Student: The target is an AA1-like domain-containing protein from Lasiodiplodia, possibly just one domain of it: MKFITAAAATAAAALLNAAAALAPPTPSSDPSVVATYLIQDFLIGFVDNVVSFKVGMINGETAAECSTSGSAVVSNQSYTCNNSYFSFTLDTDELPFNLTLRENWDQGPIAGSTLIFYHSQNVVIQLRYVE

The starting binder is this nanobody: QVQLQESGGGLVQAGGSLRLSCAASGSISSIDFLDWDRQAPGKQRELVATITGNGKALYADSVKGRFTISRDNAKNTVYLQMNSLKPEDTAVYYCNALFPRGSRGYDDYWGQGTQVTVSS

Co-folded model of the target and the binder:
């Protein structure tokens, strides 16, 4: 992944959108990556203290819907999604925000992080075994 | 509907200061994000600073310690105080207000922009 934070996200988004002019290096060939998801419909509101997003699969299906409401997100706290195999943390102390997604996997938990803005759509996140 | 109008741009020497204003046509108290973005020629638009509906101010690394965002809800105005200006800060600065739209993120409203030029 070419990895200024925005550049990595941009390359992944270009691959998703078939904008093949950037023909990104295929990060999916990295053998340490166990799962690749899209963070979709990311919404954060500080007036109503809400966070929501979908965990999208590359095939277009939704693996999980994740949300909080009623209290401001605490950066070190884990929040469980509607699919209890998925949980997340969100660090909002700086921009871009840092989203970490975790998933219970057969061979042990996997996790990955991505930088995300409140305007972002279809942000790629790659999960690896937690050590 | 909110209309946004920026003002306060101009020509300034490096090391100088400017204060940008963004006047809104309606209440800003319930808006989740009030942003200043900038776009230099040939560059992508980038977020400079945001102030959230609950008063949290967040900054791009390139302006931290030099720029301060603030809001005056009674005047429906957002400010950007820019100190210690550098030639790299030369850009059109845009005010942006973000409103929630269901599960698909935000609808946003943009001002027309104000030019800031920092000469060496």
């Amino acid at each position: 992944m070419k990895f200024i934070t925005a550049a990595a996200a941009t390359a992944a988004a270009a691959l998703l959108n078939a904008a093949a002019a950037l023909a990104p290096p295929t990060p999916s060939s990295d053998p340490s990556v166990v799962a690749t998801y899209l963070i979709q419909d990311f919404l954060i509101g500080f007036v109503d203290n809400v966070v929501s997003f979908k965990v999208g699969m590359i095939n277009g299906e939704t693996a999980a819907e994740c949300s909080t409401s009623g209290s401001a997100v605490v950066s070190n706290q884990s929040y469980t999604c509607n699919n209890s195999y998925f949980s997340f943390t969100l660090d909002t102390d700086e921009l871009p925000f840092n989203l970490t997604l975790r998933e219970n996997w057969d061979q042990g938990p996997i996790a990955g992080s991505t930088l995300i803005f409140y305007h972002s759509q279809n942000v790629v996140i790659q999960l690896r075994y937690v050590e | 509907q909110v209309q946004l109008q920026e003002s306060g741009g101009g020509l300034v020497q490096a090391g100088g200061s400017l204060r940008l204003s963004c006047a809104a046509s309606g209440s800003i108290s319930s808006i989740d994000f009030l942003d200043w973005d900038r776009q230099a020629p040939g560059k992508q638009r980038e977020l400079v600073a945001t102030i959230t509906g609950n008063g949290k101010a967040l900054y791009a690394d390139s302006v931290k310690g030099r720029f301060t965002i603030s809001r005056d809800n009674a005047k429906n105005t957002v400010y950007l105080q820019m100190n210690s200006l550098k030639p790299e800060d030369t850009a059109v600065y845009y005010c942006n207000a973000l409103f929630p739209r269901g599960s698909r993120g935000y609808d946003d409203y943009w001002g027309q922009g104000t030019q800031v030029t920092v000469s060496s």

How does it sit?

Tutor: Every structure and outcome here is computed, and no affinity is measured. Numbering runs sequentially along each chain, not by an antibody scheme. In CDR1, Asp32 hydrogen-bonds to the backbone of target Phe46 and Val47, Phe33 packs on Ile44, Phe46 and Tyr118, and Asp35 hydrogen-bonds to Tyr118. CDR2 covers target Phe46 and the loop from Thr92 to Leu95, while CDR3 reaches Leu43 and Tyr118. Framework Lys64 forms a salt bridge with target Glu94. The best design at any point serves as our template.

Student: We begin with Asn54→Met in CDR2, where the asparagine rests on target Phe46. Does predicted binding get worse or better?

Tutor: Worse, most likely. No reliable pose emerges, so the cause is unclear. Perhaps this spot suits a short polar side chain better than a long greasy one.

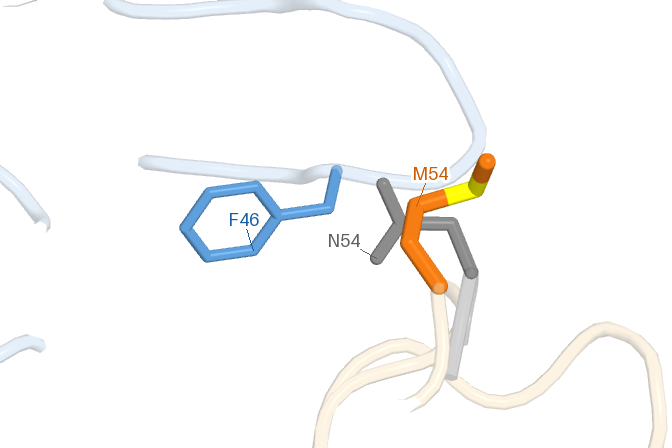
Asn54→Met beside target Phe46, with the old side chain gray, the new one orange and target residues blue. Only one of the repeated predictions is pictured each time, with dashes for its possible hydrogen bonds; the text counts only contacts that most of the models share.

Student: Binder Ser30 only grazes target Val47. Does Ser30→Ala weaken binding?

Tutor: No, predicted binding looks unaffected. Alanine grazes Val47 too, so the hydroxyl seems to add little. The template stays.

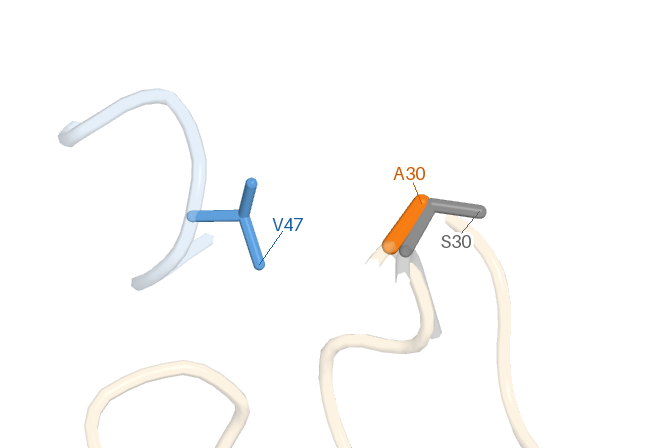
Ser30→Ala near target Val47.

Student: Binder Phe33 lies against target Ile44, Phe46 and Tyr118, and binder Thr52 against Phe46. Is binding gained or reduced with Phe33→Val and Thr52→Leu?

Tutor: Greatly reduced, by prediction, with no dependable pose. Valine may underfill the ring's space, or leucine may crowd Phe46; this round cannot separate them.

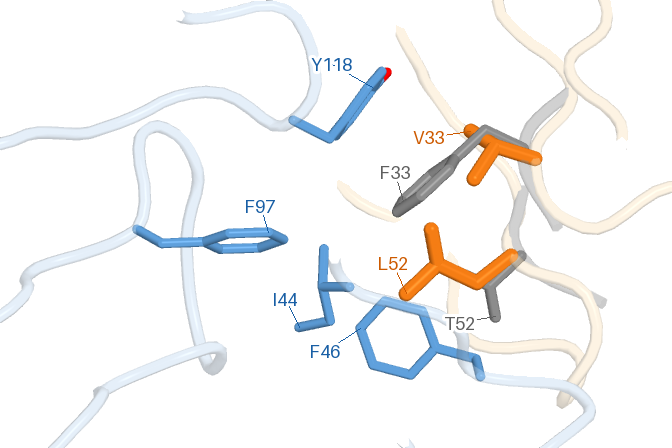
Phe33→Val and Thr52→Leu laid onto the template's pose, with target Ile44, Phe46, Phe97 and Tyr118.

Student: Next come Gly53→Phe, Arg104→Glu and Tyr106→Asn. Gly53 brushes target Phe46 and Val47, Arg104 has no lasting contact, and Tyr106 packs on Leu43 and Tyr118 and hydrogen-bonds to Ile44's backbone. Do they reduce binding?

Tutor: No, predicted binding holds. Phe53 packs on target Phe46 and Val47, and binder Pro100 gains Ile44, but Asn106 only skims Tyr118 and Glu104 finds no partner. Gains and losses may cancel. We keep the template.

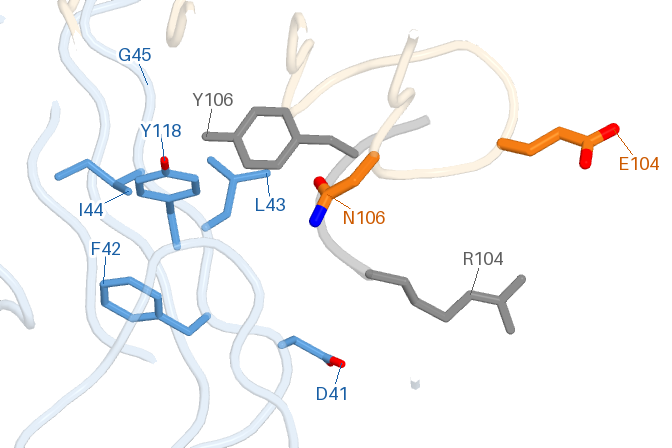
Tyr106→Asn and Arg104→Glu, with the target's stretch from Asp41 to Gly45, and Tyr118.

Student: Would Phe33→Arg with Gly102→Asp hurt the binder's grip? Phe33 sits on target Ile44, Phe46 and Tyr118, and Gly102 just reaches Leu43.

Tutor: Yes, it is expected to weaken binding, and the pose becomes uncertain. Both changes bring charge to hydrophobic surface, so either could be responsible.

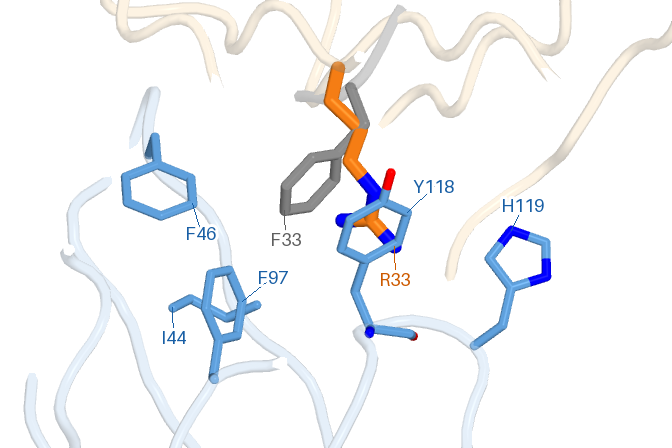
Phe33→Arg laid onto the template's pose, among target Ile44, Phe46, Phe97, Tyr118 and His119.

Student: Gly53 lightly touches target Phe46 and Val47, and Leu58 packs on Asp93, Glu94, Leu95 and Phe97. True or false: Gly53→Val with Leu58→Tyr would favor binding.

Tutor: True, as modelled, and both enter the template. Val53 packs on target Phe46 and Val47. Tyr58 lies on Glu94, Leu95 and Phe97 and hydrogen-bonds to Thr92's backbone. Binder Lys56 gains Asp93, while Asn54 eases off Phe46. Fuller packing is a plausible reason, though neither change is tested alone.

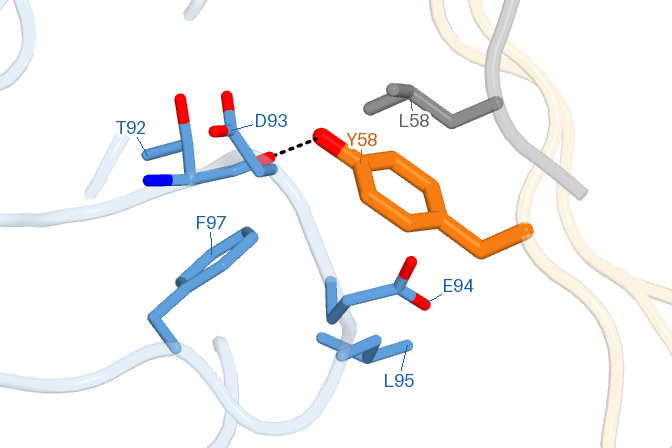
Leu58→Tyr against target Thr92 through Leu95, and Phe97.

Student: Now Thr52→Gln and Tyr58→Leu. The threonine touches target Phe46, and the tyrosine has those loop contacts. Is binding worse or better?

Tutor: Much worse, most likely, with no trustworthy pose. Leucine at 58 allows a pose in the starting design, so the longer, polar Gln52 is a suspect, but losing the ring may also count.

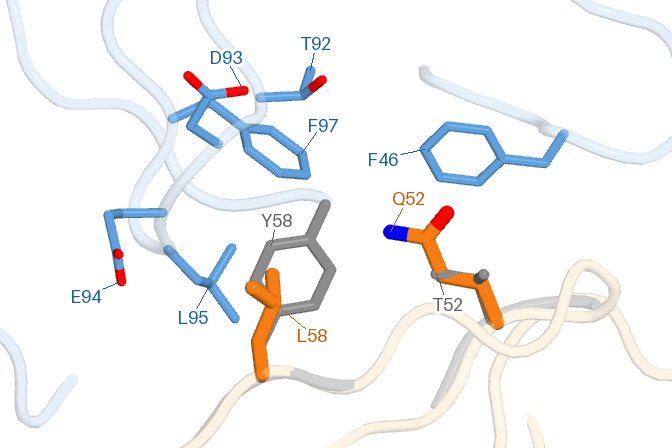
Tyr58→Leu and Thr52→Gln laid onto the template's pose, with target Phe46, Thr92 through Leu95, and Phe97.

Student: Binder Thr50 grazes target Leu95 and Tyr118, and Pro100 rests on Leu43. Does Thr50→Ser with Pro100→Val weaken binding?

Tutor: No, it strengthens predicted binding, and both carry forward. Ser50 hydrogen-bonds to target Tyr118, and Val100 spreads across Leu43, Ile44 and Gly45. These gains apparently outweigh binder Tyr106 losing its packing on Tyr118 and its bonds to the Ile44 and Tyr118 backbones.

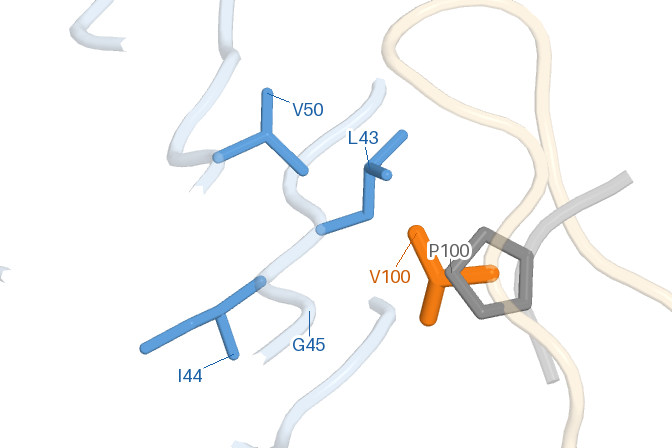
Pro100→Val with target Leu43, Ile44, Gly45 and Val50.

Student: Is binding gained or reduced with Asn54→Ser, Tyr58→Asn and Val100→Gly? Asn54 now hardly meets target Phe46, Tyr58 holds Thr92, Glu94, Leu95 and Phe97, and Val100 covers Leu43 through Gly45.

Tutor: Sharply reduced in the prediction, and no convincing pose remains. Stripping packing from two patches at once probably costs too much.

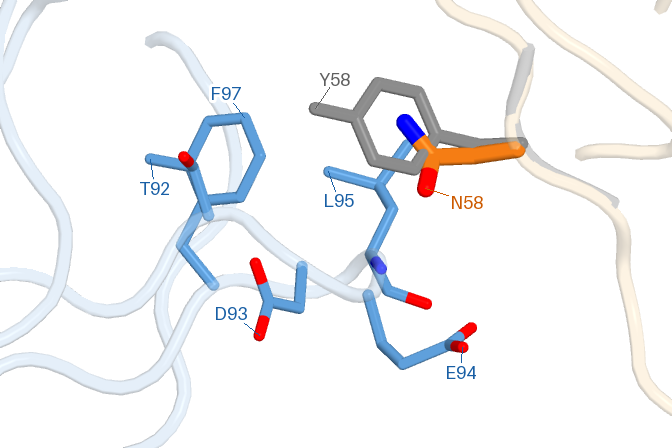
Tyr58→Asn laid onto the template's pose, by target Thr92 through Leu95, and Phe97.

Student: Consider Val53→Gly, Ala57→Pro and Tyr58→Leu. Val53 packs on target Phe46 and Val47, Ala57 has no steady contact, and Tyr58 sits on the Thr92 loop. Do they reduce binding?

Tutor: Yes, predicted binding falls steeply, and the pose shifts. Gly53 only brushes its neighbors. Leu58 keeps target Glu94, Leu95 and Phe97 but lacks the hydrogen bond. Binder Asn54 regains Phe46 and Lys56 bonds to Thr92, yet Val100 loses Ile44 and Asp61 approaches the like-charged Glu94. Undoing round six plausibly hurts, and proline may also strain CDR2.

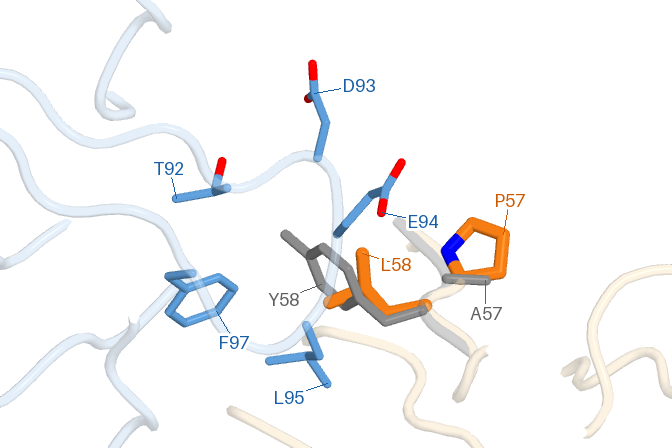
Tyr58→Leu and Ala57→Pro, with the old binder laid onto the new pose, near target Thr92 through Leu95, and Phe97.

Student: Would Tyr58→Glu alone hurt the grip? The tyrosine bonds to target Thr92 and packs on Glu94, Leu95 and Phe97.

Tutor: Yes, it is predicted to weaken binding greatly, leaving no settled pose. The ring is gone, and target Asp93 and Glu94 probably repel the new negative charge.

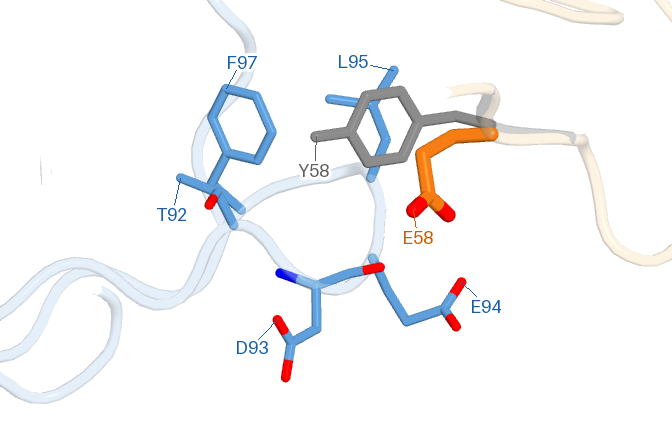
Tyr58→Glu laid onto the template's pose, facing target Thr92 through Leu95, and Phe97.

Student: True or false: Tyr58→Asn, replacing that same ring with something uncharged, would favor binding.

Tutor: False; it would strongly disfavor predicted binding. The binder shifts, and Asn58 lands on target Leu95 and Phe117. Repulsion cannot explain this loss, which suggests the position needs a broad hydrophobic face.

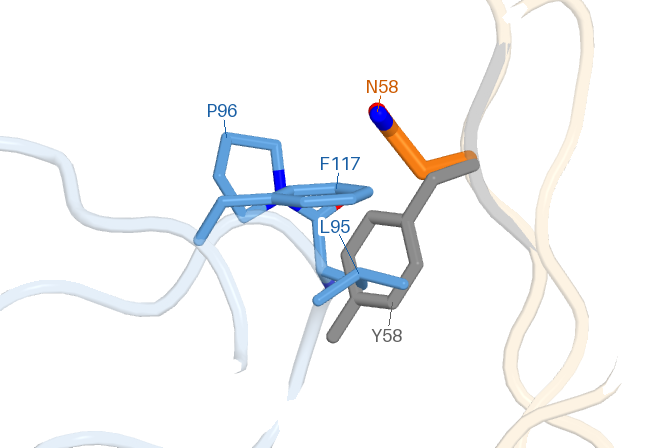
Tyr58→Asn, with the old binder laid onto the new pose, near target Leu95, Pro96 and Phe117.

Student: In CDR3, Leu98 packs on target Tyr118 and His119. Does Leu98→Phe make binding worse or better?

Tutor: Better, most likely, so it joins the template. Phe98 keeps both contacts and adds target Leu43, while binder Val100 trades Ile44 for Val50. This change comes alone, so it earns the credit, probably because the larger ring fills the space more completely.

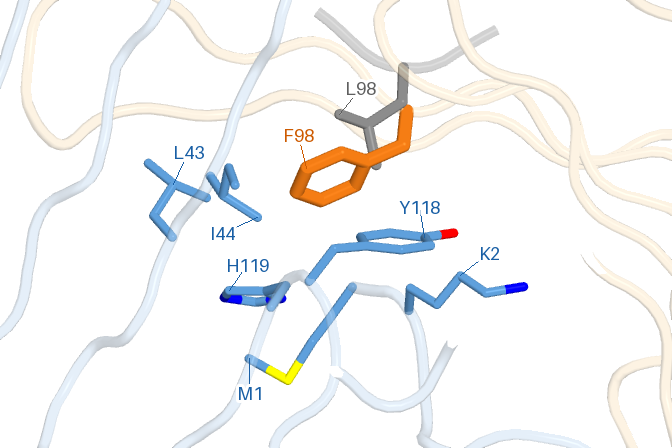
Leu98→Phe with target Leu43, Ile44, Tyr118, His119, Met1 and Lys2.

Student: Then Tyr58→Phe, Ser103→Arg and Asp108→Arg. Tyr58 has its Thr92 bond and loop packing, Ser103's backbone bonds to target Ser52, and Asp108 grazes Lys2. Does this set weaken binding?

Tutor: No, it strengthens modelled binding and becomes the template. Phe58 retains target Glu94, Leu95 and Phe97 without the hydrogen bond, so the ring seems to matter more than the hydroxyl. Arg103 bonds to Ser67, and Arg108 both bonds to and packs on Tyr118. Positive charge may also suit this rather acidic target, but no single change can claim the gain.

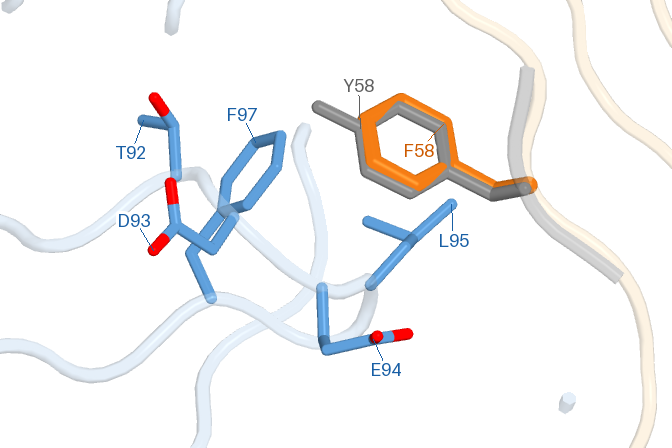
Tyr58→Phe against target Thr92 through Leu95, and Phe97.

Student: Binder Tyr106 now rests on target His119. Is binding gained or reduced with Tyr106→Val?

Tutor: Neither; it is about unchanged in the prediction. Val106 touches target His119 and Leu43, so a ring appears optional here. The template stays.

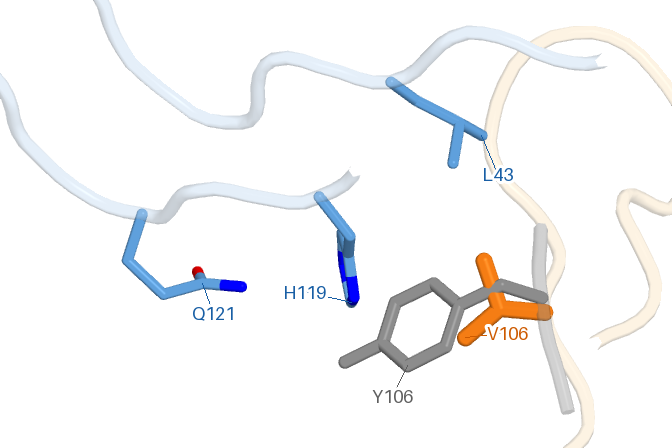
Tyr106→Val near target Leu43, His119 and Gln121.

Student: Which design is best overall?

Tutor: The one from round fourteen, which has a confidently modelled interface and is predicted to bind far better than the start. It carries Thr50→Ser, Gly53→Val, Leu58→Phe, Leu98→Phe, Pro100→Val, Ser103→Arg and Asp108→Arg: QVQLQESGGGLVQAGGSLRLSCAASGSISSIDFLDWDRQAPGKQRELVASITVNGKAFYADSVKGRFTISRDNAKNTVYLQMNSLKPEDTAVYYCNAFFVRGRRGYDRYWGQGTQVTVSS

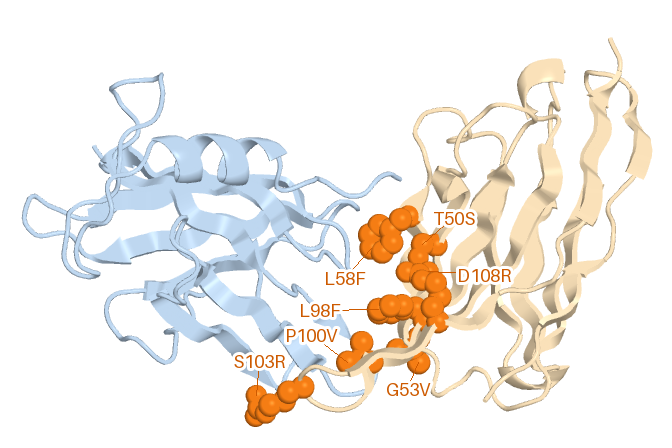
The final complex, target pale blue and binder pale orange, with side chains that differ from the start as orange spheres.

Student: What does this target want from a binder?

Tutor: The predictions favor hydrophobic cover ringed by polar contacts. They favor an aromatic at binder position 58 against target Leu95 and Phe97, and Phe98 among Leu43, Tyr118 and His119. The best design also has Phe33, Thr52 and Val53 around target Phe46, and Val100 on the Leu43 strand, though these are only tested in combinations.

Around that core, binder Asp32 bonds to the backbone of target Phe46 and Val47, Asp35 and Arg108 to Tyr118, and Arg103 to Ser67. Binder Lys64 and Arg104 form salt bridges with Glu94 and Glu65. Positions 30 and 106 look tolerant.

The predictions argue against acidic or small polar side chains at 58 and methionine at 54. Less certainly, they also disfavor replacing Phe33, enlarging Thr52, or shrinking either valine to glycine.